# Substitutions in a minibinder against a LuxR family regulator

The target is a LuxR family transcriptional regulator from Brevibacillus laterosporus, possibly a single domain of it.

Target sequence: MDQALSLPITLIVAPACYGKTTSVGLWIKENQKCVGWLSLDTQDNEYIRFWSHLIASLEVVLPGVTEKCSLILDRGYQDSFSLINTLIEHMQLVKKTVVFVLDDLHVIYRNDILESLTWLIEYLPHHVHLLVTARTDPPLPIVKWRARGQIASKVSPSVHLQM

Starting minibinder: GSPSLSVEELLALGRAREKEYRPEFERLFAESDDPEAAASASRSSSKIAMLITEDGVVAHLLSDDGKLVATGEIRFPQ

All structures and binding effects described here are computational predictions that experiments would have to confirm.

## The binder's helix and first strand

L10Y+G14K leaves predicted binding about level with the starting design, which remains the reference. Both substitutions lie in the binder's first helix. Tyr10 gives up leucine's contact with target Val35, while Lys14, replacing a glycine that only grazed target Trp37, forms a salt bridge with target Asp104. The binder settles differently, and its Leu11 and Arg15 lose their packing against Trp37. The new charge pair may offset the lost nonpolar contact.

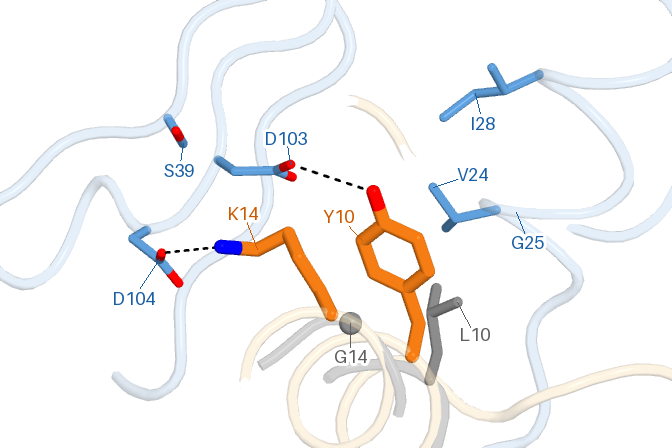
L10Y+G14K near target Val24, Ile28, Asp103 and Asp104, with the old binder overlaid on the new pose; old side chains are gray, new ones orange and target residues blue. The close-ups each come from a single predicted structure, whose polar contacts are dashed; the description keeps to bonds found in a majority of the models.

L51E+E54D+D65R is a better predicted binder and becomes the reference. In the binder's first strand, Glu51 keeps leucine's contact with target Val60 but lets go of Cys34. Loop residue 54 remains peripheral. In another loop, Arg65 trades a backbone hydrogen bond to target Ser52 for a salt bridge with target Asp74. That pairing could help, but no substitution is tested alone.

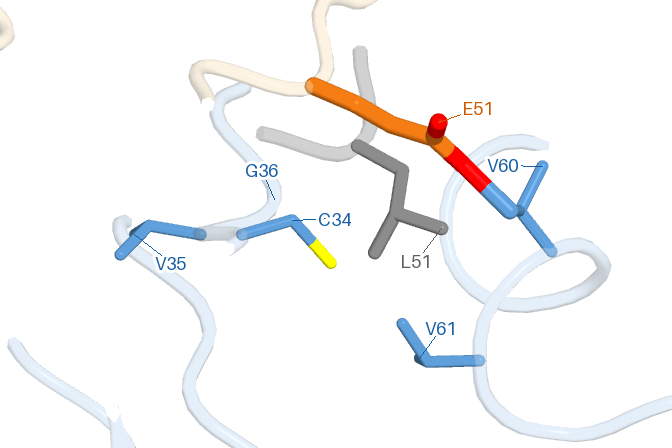
L51E beside target Cys34, Val60 and Val61.

L11K+A49V brings a large predicted loss, and the model cannot place the binder reliably. Binder Leu11 had nestled among target Thr10, Trp37, Val101 and Thr133, a largely nonpolar site where burying a charge should be costly. Valine may also crowd the spot where binder Ala49 met target Ser57.

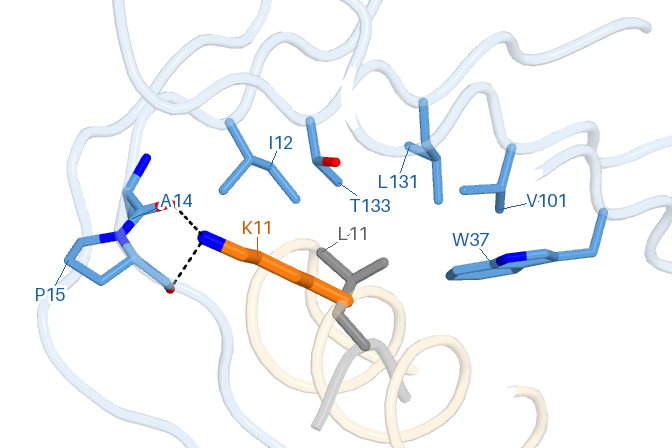
L11K among target Trp37, Val101 and Thr133.

P3S+E51L+I52L is a poorer predicted binder. Binder residue 3 makes no lasting contact in either form. Leu51 adds target Cys34 and Val61 to its neighbors, and Leu52 keeps the backbone hydrogen bond to target Val35 while its side chain moves from Trp37 to Val35. Nonpolar contact grows, so the contacts leave this loss unexplained.

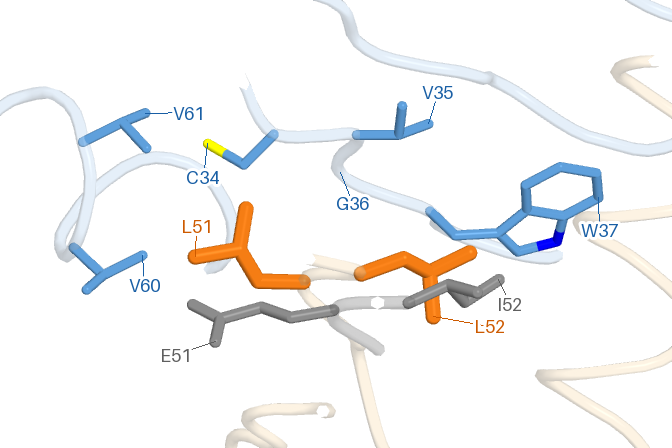
E51L+I52L beside target Cys34, Val35, Trp37 and Val60.

## The loop and strand facing target Arg49 and His53

With S44A+S45M, predicted binding is essentially unchanged, and the reference stays. In this binder loop, Ala44 loses the backbone hydrogen bond to target Gln43. Met45 keeps the one to target Arg49 and lays its long side chain against both residues, perhaps compensating.

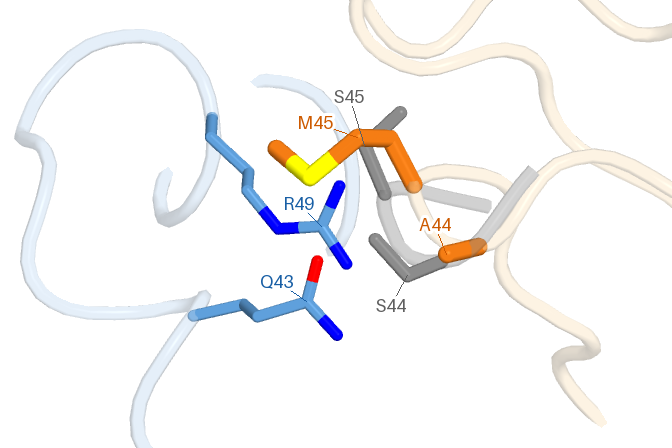
S44A+S45M next to target Gln43 and Arg49.

L10Q+K47R+I52V is a much poorer predicted binder. Polar Gln10 abandons the nonpolar patch of target Val24, Ile28 and Val35 that leucine covered. Binder Lys47 had paired with target Asp41 and Asp44; arginine keeps only the Asp44 bridge, though it adds a hydrogen bond to target His53. Val52 rests against target Val35 instead of Trp37. The binder also moves, losing the backbone bond between its Met50 and Trp37, so the damage may have several sources.

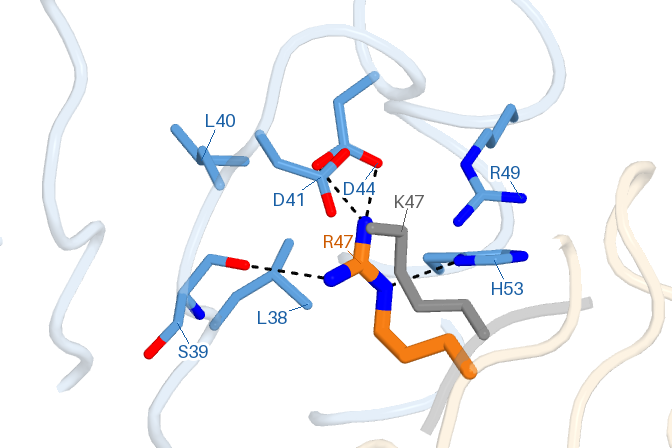
K47R with target Asp41, Asp44, Arg49 and His53.

## The helix face and the strand edge

E8L+L11I+G66H produces a predicted loss. Leu8 cannot make the salt bridge that binder Glu8 formed with target Lys154 and touches Ser156 instead. Ile11 stays against target Trp37, Val101 and Thr133, while His66 reaches target Ile48 and Ser52 from a loop position where glycine made little contact. The binder repositions, giving up hydrogen bonds to target Gln43 and His53 and its Lys47 bridge to Asp41. These polar losses may outweigh the new contacts.

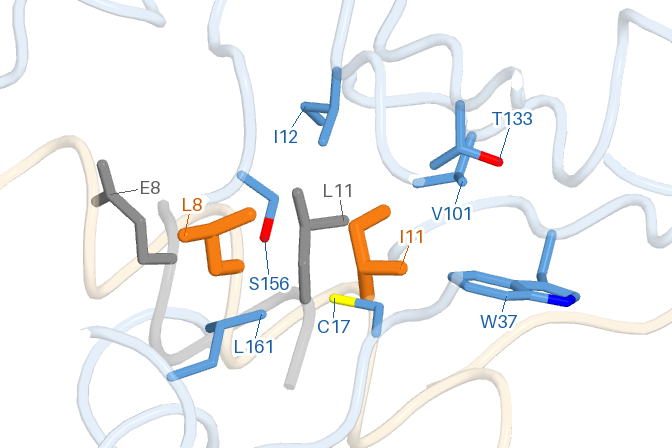
E8L+L11I near target Trp37, Val101, Thr133 and Ser156.

S2D+E51I+T53V also predicts as a poorer binder. Binder residue 2 hardly engages the target either way. Ile51 gains contact with target Cys34 as Val53 largely loses it, and binder Ile52 parts from target Trp37. Once again, a design with a nonpolar residue at 51 falls short of the reference.

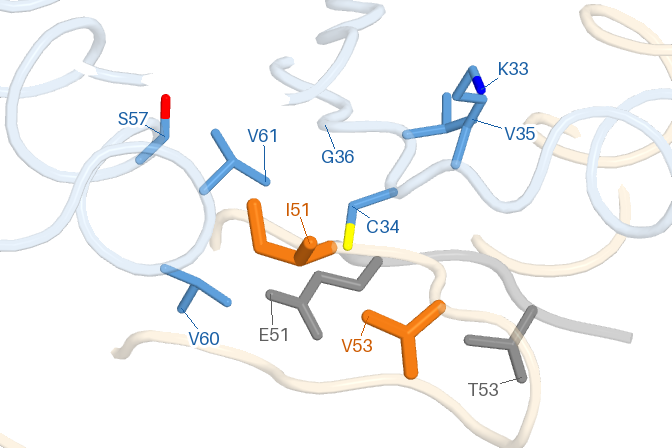
E51I+T53V near target Lys33, Cys34 and Val60.

L10I+S45Y gives a large predicted loss. Binder Ile10 retains target Val24 but no longer reaches Ile28 or Val35, suggesting that shape matters here as well as hydrophobicity. Tyr45 loses the backbone hydrogen bond to target Arg49, and neighboring binder Ser44 loses its bond to Gln43. Either weakened site could be responsible.

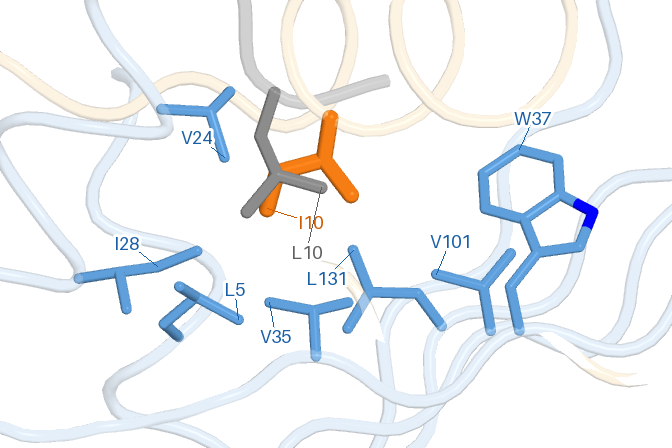
L10I facing target Val24, Ile28 and Val35.

G14V+A49N is a far poorer predicted binder. Val14 leans on target Trp37 and Asn49 hydrogen-bonds to target Ser57, which both sound favorable. However, binder Leu10 comes away from target Val35, and binder His60 from target Val60. Enlarging two small residues may push the surrounding surfaces apart.

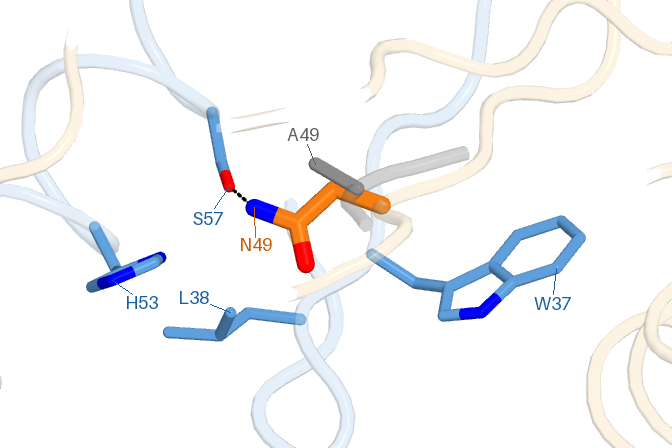
A49N near target Leu38, His53 and Ser57.

For L11K+I52L+D64E the predicted loss is again large, with no dependable binding arrangement. Binder Ile52 had bonded to the backbone of target Val35 and touched Trp37, while loop residue Asp64 made only glancing contacts. Lysine at 11 is common to both designs that could not be placed, strengthening the inference that its site rejects a buried charge.

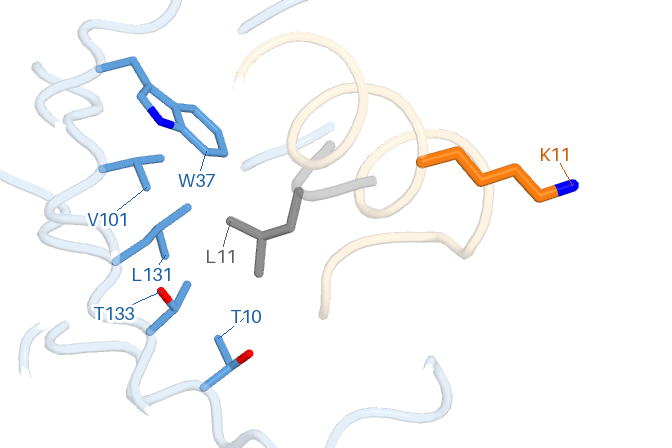
L11K overlaid on the reference pose, near target Trp37, Val101 and Thr133.

## Around target Val24 and Trp37

L13Y+I52L yields a predicted gain and is carried forward as the reference. Binder Leu13 had no persistent partner, whereas the larger tyrosine ring reaches target Val24. Leu52 preserves the backbone bond to target Val35 and turns its side chain from Trp37 toward that valine. As the binder adjusts, its Leu5 meets target Trp27 and its Asp54 meets Lys29. Because I52L also appeared in losing designs, Tyr13 is a tempting explanation, but the pair is not separated.

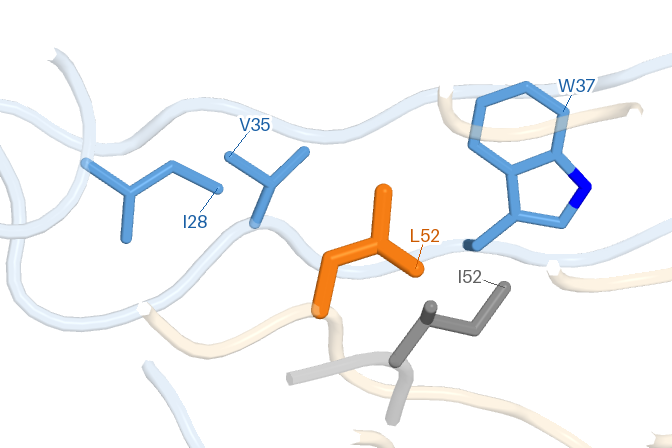
I52L among target Ile28, Val35 and Trp37.

R15N+E18R+E51D is a poorer predicted binder. Neutral Asn15 still touches target Trp37 but forfeits the salt bridges from binder Arg15 to target Asp103 and Asp104. Arg18 adds contact with Trp37 and a hydrogen bond to target Ser39. Asp51 bonds to the Trp37 backbone, while binder Met50 loses its own bond there. The new interactions apparently fail to replace the charge pairing and strand pairing.

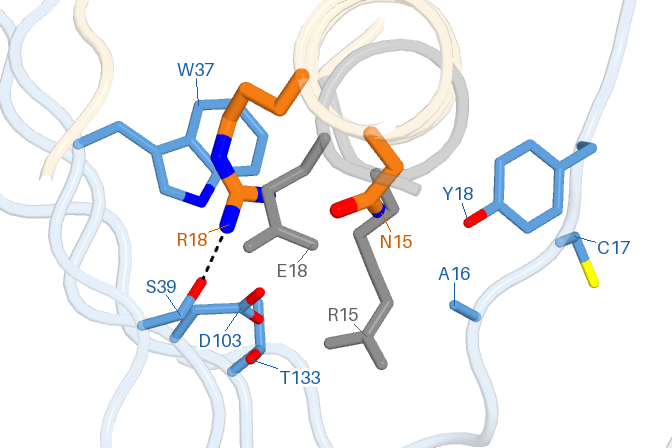
R15N+E18R near target Trp37, Ser39 and Asp103.

A predicted loss follows L5Q+Y13F+A49I. Polar Gln5 drops leucine's contacts with target Val24 and Trp27, a plausible cost. Phe13 keeps target Val24 and adds Thr21. Ile49 still meets target Ser57, but binder His60 separates from target Val60, as in the design with Asn49.

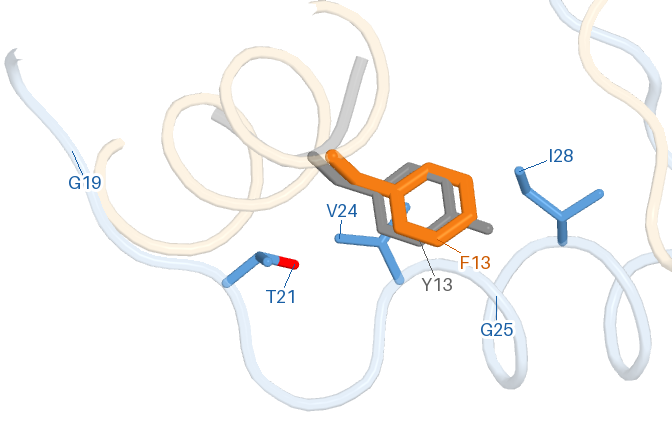
Y13F beside target Thr21 and Val24.

S2L+L11I is a better predicted binder and takes over as the reference. Binder Leu2 has no stable target partner. Ile11 keeps target Trp37, Val101 and Thr133 while exchanging Ile12 for Cys17, and binder Glu18 ends up near the like charge of target Asp103. These contacts offer no clear reason for the gain. Since L11I accompanied a loss earlier, its value may depend on the rest of the binder.

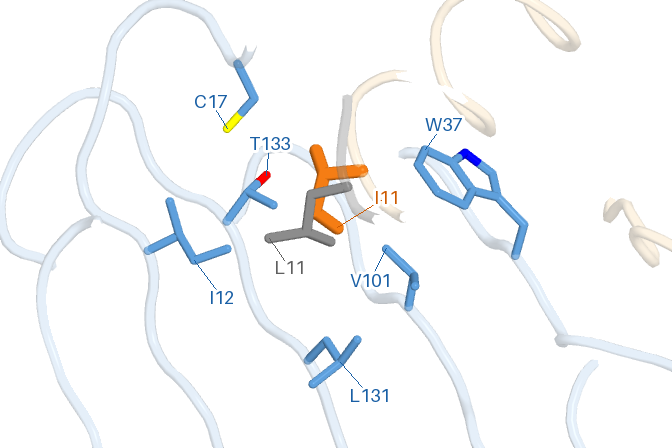
L11I among target Cys17, Trp37, Val101 and Thr133.

## The loop after the second strand

S63L+D64Y results in a large predicted loss. Binder Leu63 keeps the backbone hydrogen bond to target His53, but Tyr64 exchanges its own for contact with target Ile48 and Arg49. The change also removes a negative charge near that arginine, and two bulky side chains may strain a loop previously built from small polar ones.

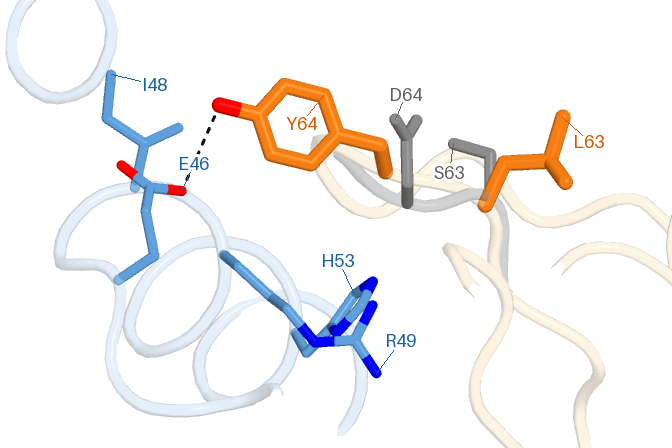
S63L+D64Y near target Ile48, Arg49 and His53.

## What the interface asks of a binder

The best design combines S2L+L11I+L13Y+L51E+I52L+E54D+D65R. It is a much better predicted binder than the start, with a confidently modelled interface.

Final sequence: GLPSLSVEELIAYGRAREKEYRPEFERLFAESDDPEAAASASRSSSKIAMELTDDGVVAHLLSDRGKLVATGEIRFPQ

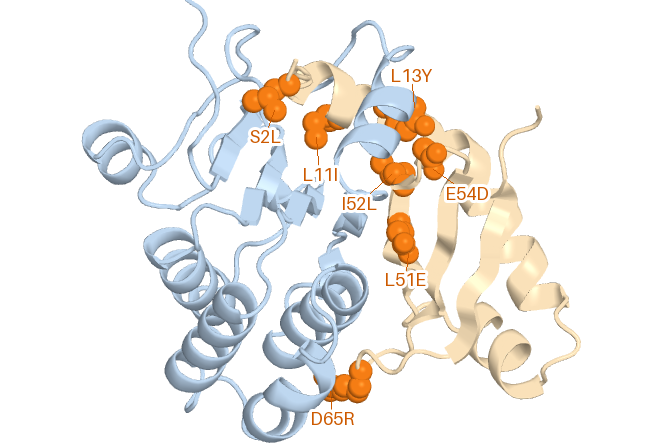
The final complex, with the target pale blue, the binder pale orange and side chains that differ from the start as orange spheres.

Most substitutions came in groups, so preferences at single positions are inferences. The predictions favor a nonpolar face on and just before the binder's helix: Leu5 against target Val24 and Trp27, Leu10 against Val35, isoleucine or leucine at 11 against Trp37 and Val101, and an aromatic residue at 13 against Val24. Lysine at 11 is the clearest thing to avoid, and designs with glutamine at 5 or 10 also fare poorly.

They also favor positive residues facing the target's acids: binder Arg15 with Asp103 and Asp104, Lys47 with Asp41 and Asp44, and Arg65, which pairs with Glu46 in the final model.

Along the first strand, the favored designs preserve backbone bonds from binder residues 50 and 52 to target Trp37 and Val35, a small alanine at 49 and glutamate at 51. The binder's loops do best with their backbone bonds to target Gln43, Arg49 and His53 intact and with small polar residues at 63 and 64. Extra bulk that creates a new contact while displacing established ones brings no predicted gain.